# Designing a minibinder against a VRR-Nuc domain protein

The target is a VRR-Nuc domain protein from unclassified Caudoviricetes.

Target sequence: MARTPEGKFQDALVKSLEDIFTDCLIQKNDANYRQGVPDLLILFRGKWALLEVKKSANEKPRPNQPYYVAWAQRNSYGAFIFPENRDQIVKELYDFFFDQNRRKDEISVQRSLEASG

Starting binder: MSRRRRRRRLSKELIAKLMEGLMELLALIAKRFREGKISPEQLREYFDSAIDMIIKAMKEAEEE

Co-folded model of the target and the binder:
């Protein structure tokens, strides 16, 4: 089966993530065979992250993708990723996976909300 | 319906699909083990990651 542009981006991304996050475990889902599952689930150092892959910033999410991303953002790390934001997302993943035992962003946001309100 | 909830919630159906995906994760772990690419410490970390994800999915289902 010929790879789509999204699939080509996803394959290259997975290889890059494996290089950056040595020994991570990546479950890659083939959207052509299975709907309703996340495109990428990444396990690394006791944490997990979920990425929904797009071929470009302009492409609409599939119906389930916003629900997975929102859930992951509340509970761990989640994002839409495409070529235009790839480097930003990878940097955020790096900061998330190598955070020292807690979710400092969650704590900071909570303190900021309390201070301003 | 009268209360405004701004969160997008993961449905029980999507949570079940995540749980079904655990079988694929186990197969991937077993492959890494056969290839000699996984240490006992890494195995623990993979399961810790997976367990945290599933517990949080179960809590999402309980919140409705």
């Amino acid at each position: 089966m010929a790879r789509t542009p999204e699939g080509k981006f996803q394959d290259a991304l997975v290889k890059s993530l494996e290089d950056i996050f040595t020994d991570c475990l990546i479950q890659k889902n083939d959207a052509n065979y299975r709907q309703g599952v996340p495109d990428l689930l990444i396990l690394f150092r006791g944490k997990w992250a979920l990425l929904e892959v797009k071929k470009s910033a302009n492409e609409k999410p599939r119906p389930n993708q916003p629900y997975y991303v929102a859930w992951a953002q509340r509970n761990s790390y989640g994002a839409f990723i495409f070529p235009e934001n790839r480097d930003q997302i990878v940097k955020e993943l790096y900061d998330f996976f190598f955070d020292q035992n807690r979710r400092k962003d969650e704590i900071s946001v909570q303190r900021s909300l309390e201070a301003s309100g | 319906m009268s209360r405004r909830r701004r969160r997008r919630r993961l449905s029980k159906e999507l949570i079940a699909k995540l749980m079904e995906g655990l079988m694929e994760l186990l197969a991937l772990i077993a492959k890494r083990f056969r290839e000699g690419k996984i240490s006992p410490e890494q195995l623990r970390e993979y399961f810790d990651s997976a367990i945290d994800m599933i517990i949080k999915a179960m809590k999402e289902a309980e919140e409705e």

All structures and outcomes here are computed rather than measured, so real binding may differ.

## Round 1

Q42Y/E45V is predicted to bind worse than the starting design. Y42 still hydrogen-bonds to target D23, and V45 still rests against target R45. These contacts do not explain the decline, although the binder's N-terminal loop loses some packing elsewhere.

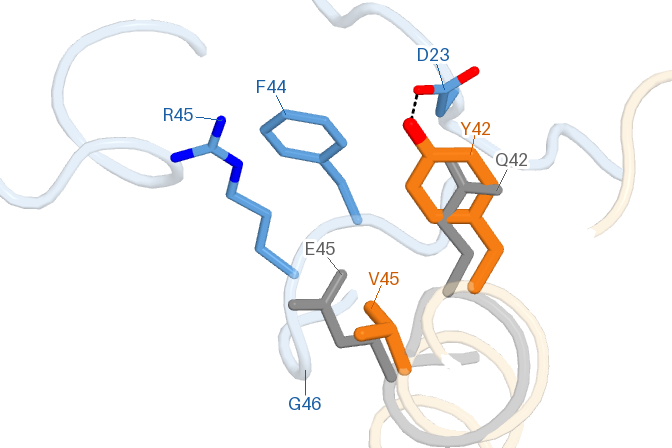
Q42Y and E45V near target D23 and R45, with old side chains gray, new ones orange and target residues blue. The close-ups each come from a single predicted structure, whose polar contacts are dashed; the text follows the consensus of the predictions, so the two can differ.

## Round 2

S49H/M53Y/K56M, all in helix 2, is strongly disfavored by the calculation. The pose shifts: H49 loses serine's contacts with target L43 and K47, Y53 leaves target L41 and W48, and M56 lacks lysine's hydrogen bond to the target N75 backbone. The two rings may be too bulky here.

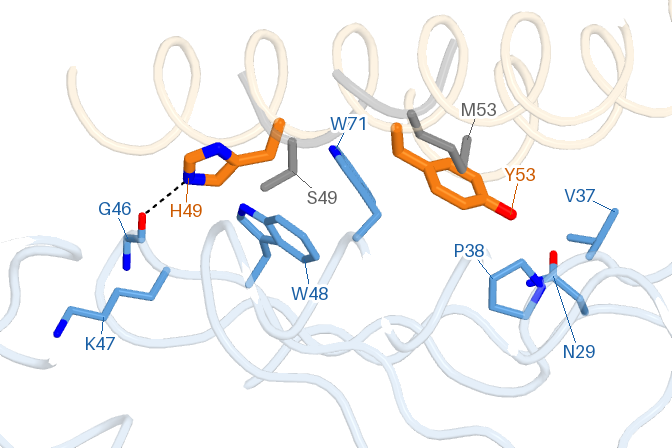
S49H and M53Y near target G46, W48 and W71, with the old binder overlaid on the new pose.

## Round 3

R9V/M53K/A57L is predicted to bind far worse. The model cannot place this binder reliably, so explanations are tentative. Lysine could bring a charge into the hydrophobic patch that M53 occupies, formed by target L41, W48 and W71, while L57 could crowd target W71.

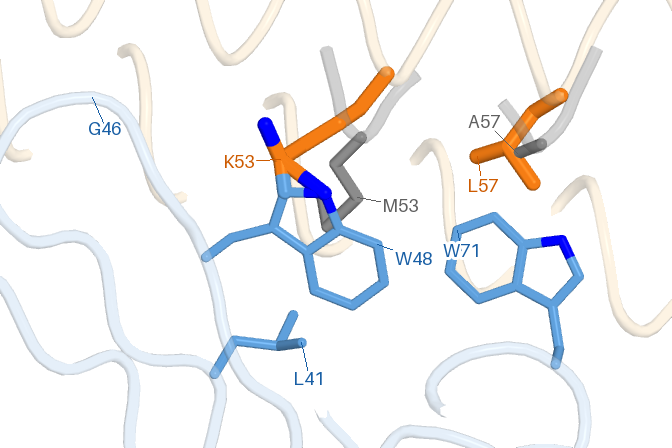
M53K and A57L with target L41, W48 and W71.

## Round 4

R8G/R32K/K56N underperforms in silico. G8 has no side chain to lay against target P66 and Y67. K32 and N56 still touch the target but lose their predecessors' hydrogen bonds to the backbone of target C24 and N75, respectively. Any of these losses could contribute.

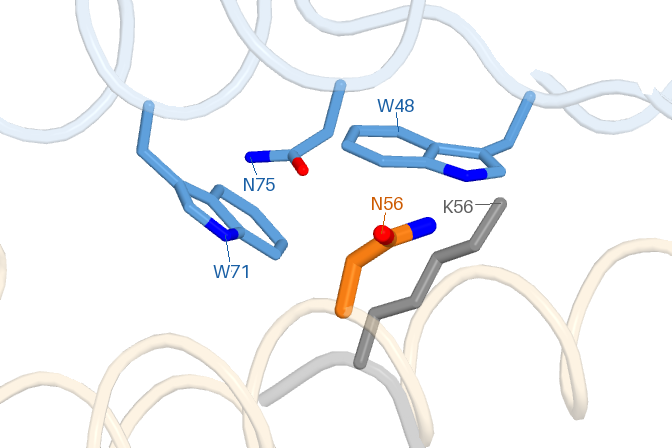
K56N beside target W48, W71 and N75.

## Round 5

R7W/L18V is predicted to bind more weakly. W7 removes a positive charge near target R74 but only grazes target Y67. In helix 1, L18 lies against target P38 and W71, whereas V18 makes no consistent contact, suggesting that valine is too short.

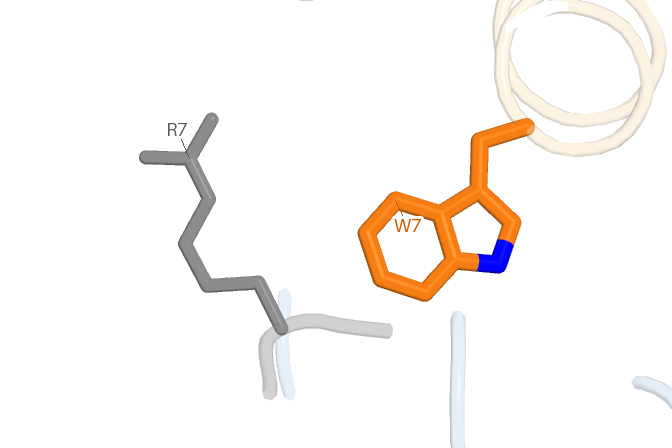
R7W, with the old binder overlaid on the new pose and no target residue near enough to show.

## Round 6

The calculation disfavors S49D/A50I. I50 settles against target L43, and D49 adds contact with target W48 but loses serine's hydrogen bond to the target G46 backbone. Enclosing a carboxylate in this snug site may cost more than the added packing returns.

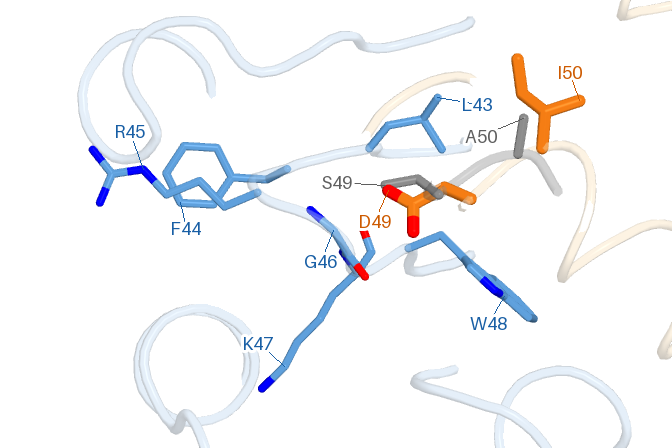
S49D and A50I among target L43, G46, K47 and W48.

## Round 7

S49T/M53I leaves predicted binding about the same. T49 touches target L43 and W48 without serine's backbone hydrogen bonds, and I53 keeps target L41 and W48 while losing W71. Those lost contacts appear dispensable in this combination. The starting design is retained.

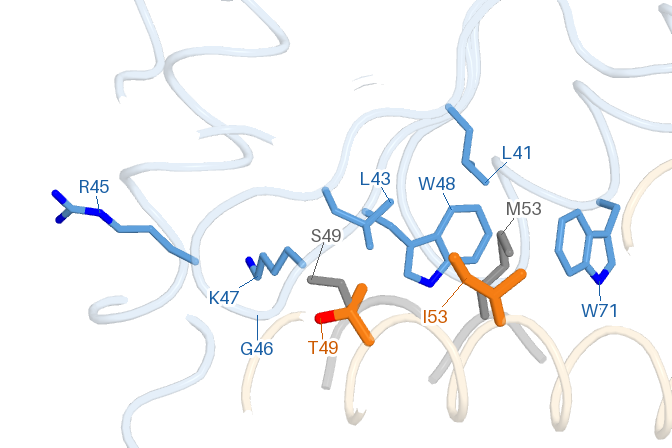
S49T and M53I with target L41, L43, W48 and W71.

## Round 8

K17M/G21A makes little difference in silico. M17 exchanges lysine's hydrogen bond to the target Q35 backbone for contact with target V37, while A21 leans on target Q27 instead of hydrogen-bonding to it. The trades may roughly cancel, and neither substitution is kept.

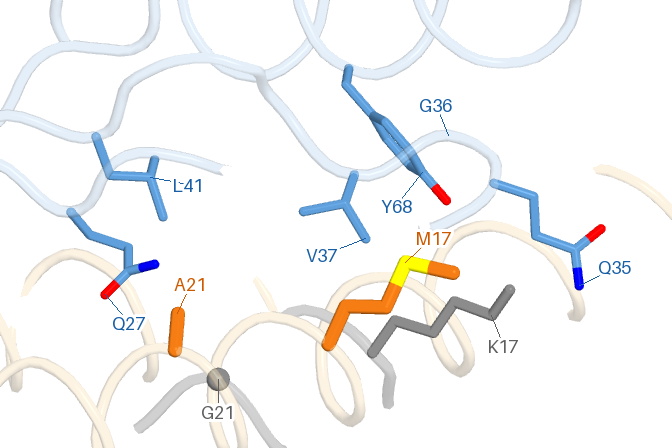
K17M and G21A near target Q27, Q35 and V37.

## Round 9

With R9Y/L14P/E60D, the binder is predicted to bind worse. Y9 finds no lasting contact, and D60 preserves the salt bridge to target R74. P14 stays on target Y68 and adds Y67 but loses G36 and N64. Proline may strain helix 1, though its effect is not isolated.

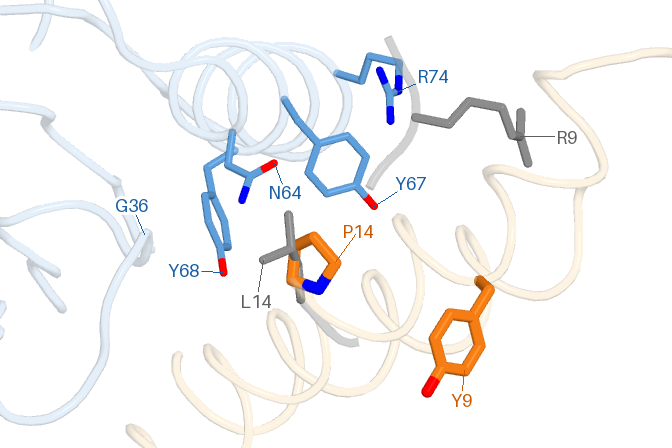
L14P and R9Y near target N64, Y67, Y68 and R74.

## Round 10

L18V/E60V underperforms the starting design in silico. V18 reaches target W71 but not P38. V60 cannot form glutamate's salt bridge with target R74 and only brushes target W71. Both shorter side chains plausibly weaken the hold around this tryptophan.

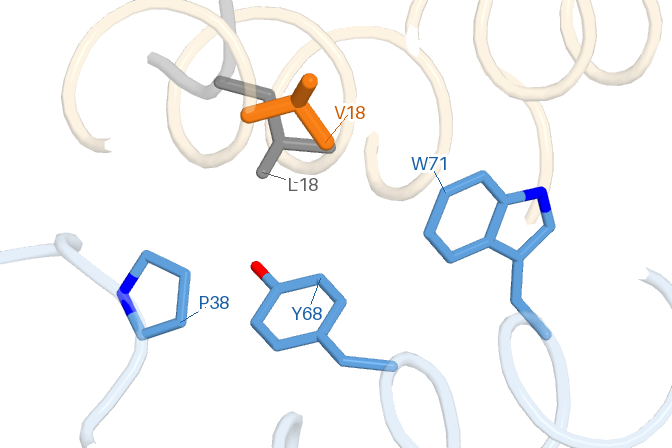
L18V with target P38, Y68 and W71.

## Round 11

L14E/S49A is predicted to bind better. E14 retains packing and a backbone hydrogen bond with target Y68, while losing target G36 and N64. A49 fits against target L43, G46 and K47 without serine's hydrogen bonds, suggesting that a small methyl group suits this site. Binder L25 also gains target I26 and L41.

Neither substitution can be credited alone, and both are carried forward in the best design so far.

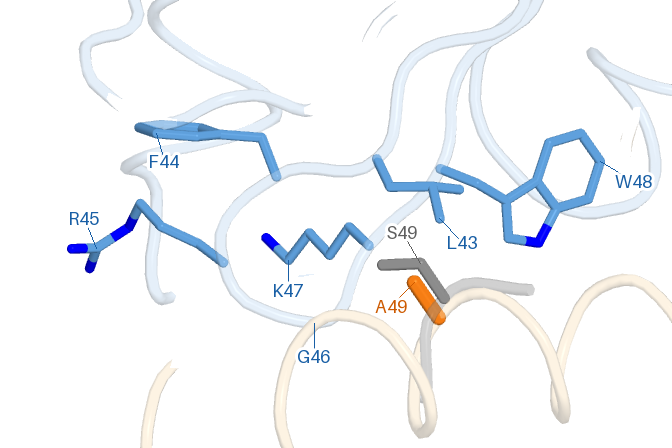
S49A against target L43, G46 and K47.

## Round 12

L25A/M53V/K56N is predicted to bind much more weakly than the round 11 design. Binder L25 spans target L25, I26, Q27, L41 and L43, whereas alanine reaches only target L25, probably leaving a hydrophobic gap. V53 loses target W71. N56 touches target W71 and N75 but gives up the hydrogen bond to the latter's backbone.

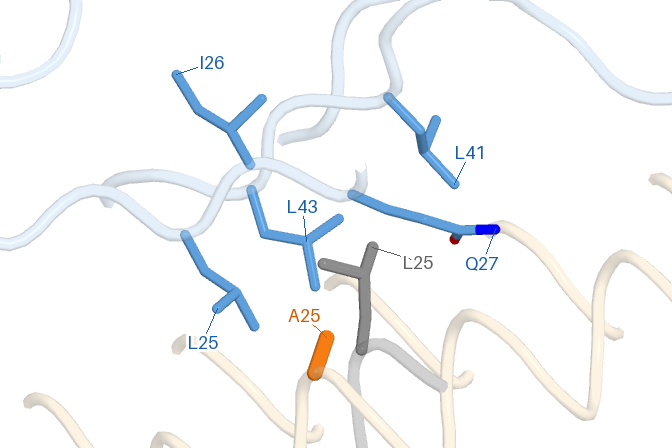
Binder L25A facing target L25, I26, Q27, L41 and L43.

## Round 13

M1Q/M53V/K56N is disfavored by the calculation. V53 and N56 behave as in round 12, and position 1 hardly engages the target with either residue, so the helix 2 pair probably causes the decline. The larger drop in round 12 then points to an additional cost from L25A.

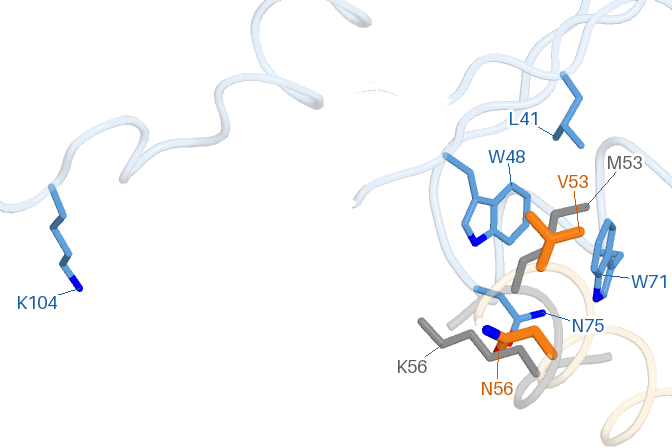
M53V and K56N near target L41, W48, W71 and N75.

## Round 14

E24D/E60F is predicted to bind worse than the best design so far. D24 maintains the salt bridge to target R34. F60 lies against target Y67 and W71 but cannot pair with target R74, suggesting that aromatic packing does not make up for the missing charge.

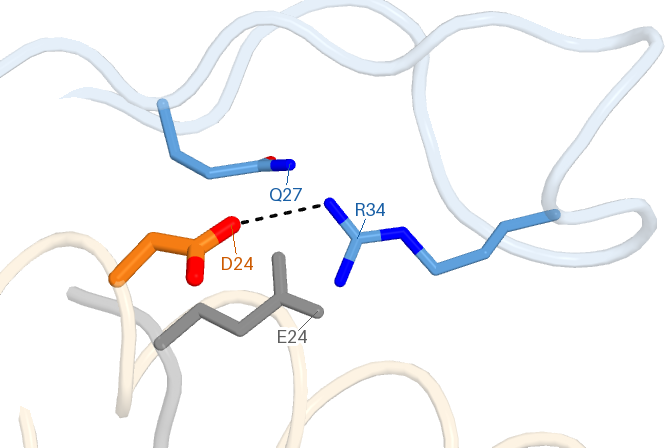
E24D beside target Q27 and R34.

## Round 15

Y46E/D52S underperforms by a wide margin in silico. The pose shifts, and the hydrogen bond from position 46 moves from the target D23 backbone to that of target F44. Glutamate is probably a poorer partner than tyrosine for hydrophobic target L25 and L43. S52 loses aspartate's hydrogen bond to target W48 and most of its packing.

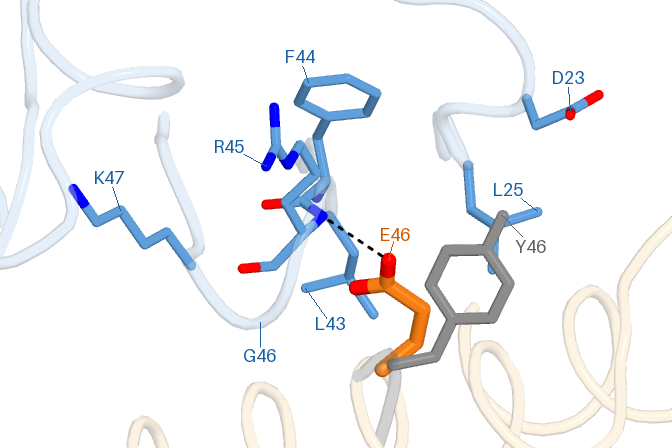
Y46E with target D23, L25, L43 and F44.

## Round 16

For R8F/K17R, the model predicts weaker binding. F8 broadens the loop's contact from target Y67 to P66 and A70 as well. However, R17 loses lysine's hydrogen bond to the target Q35 backbone and its packing on target G36 and V37, while binder L25 loses target L25 and I26. These losses may outweigh the gain.

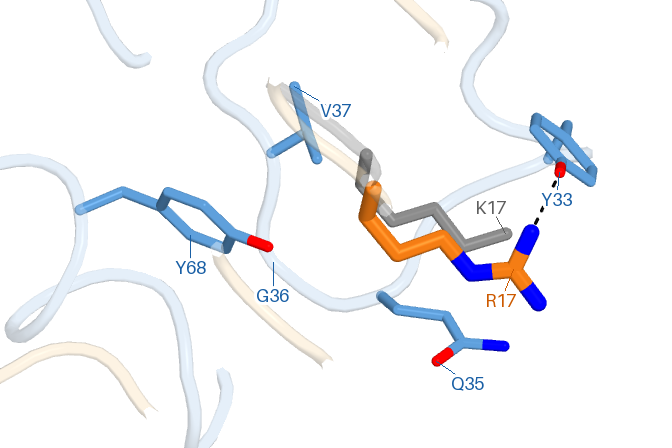
K17R near target Q35, G36 and V37.

## Round 17

R7L/K17N/G21V outperforms the best design so far in silico. L7 removes a charge near target R74 and, unlike W7 earlier, nestles against target P66, Y67 and A70. N17 leaves target Q35 to touch target R34 and hydrogen-bond to target Y68. V21 reaches target N29 and makes a backbone hydrogen bond with target Q27.

Relieved repulsion and new contacts may both help, although individual contributions are unresolved. All three substitutions are kept.

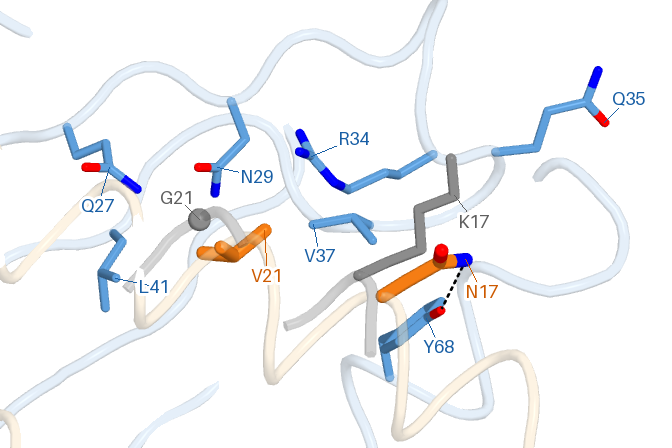
K17N and G21V among target Q27, N29, R34 and Y68.

## The resulting design

The best design overall is R7L/L14E/K17N/G21V/S49A. It is predicted to bind better than the start, and its interface is modelled with confidence.

Final binder: MSRRRRLRRLSKEEIANLMEVLMELLALIAKRFREGKISPEQLREYFDAAIDMIIKAMKEAEEE

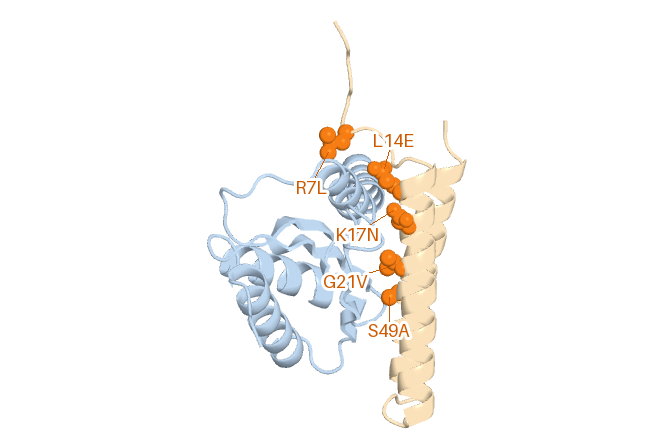
The final complex, with the target pale blue, the binder pale orange and substituted side chains as orange spheres.

## What this target wants from a binder

Most substitutions were tested in groups, so these preferences are inferences.

The predictions favor a hydrophobic center. Binder L25 and Y46 cover the target's strand surface around L43, while binder L18, M53 and A57 surround target W71. Position 53 suits a medium-sized nonpolar residue, with isoleucine tolerated alongside T49. Position 49 suits a small, uncharged one, with alanine in the best design.

Around this center, the predictions favor keeping polar partners: binder E24 with target R34, binder E60 with target R74, binder D52 with target W48, and binder K56 with the target N75 backbone. They also favor L7 against the target's P66–A70 surface together with N17 and V21, and E14 together with A49.

The combinations to avoid, by these calculations, shorten binder L18 or L25, put a charge at 46, 49 or 53, add rings at 49 and 53, place proline at 14, or remove the acid at 60.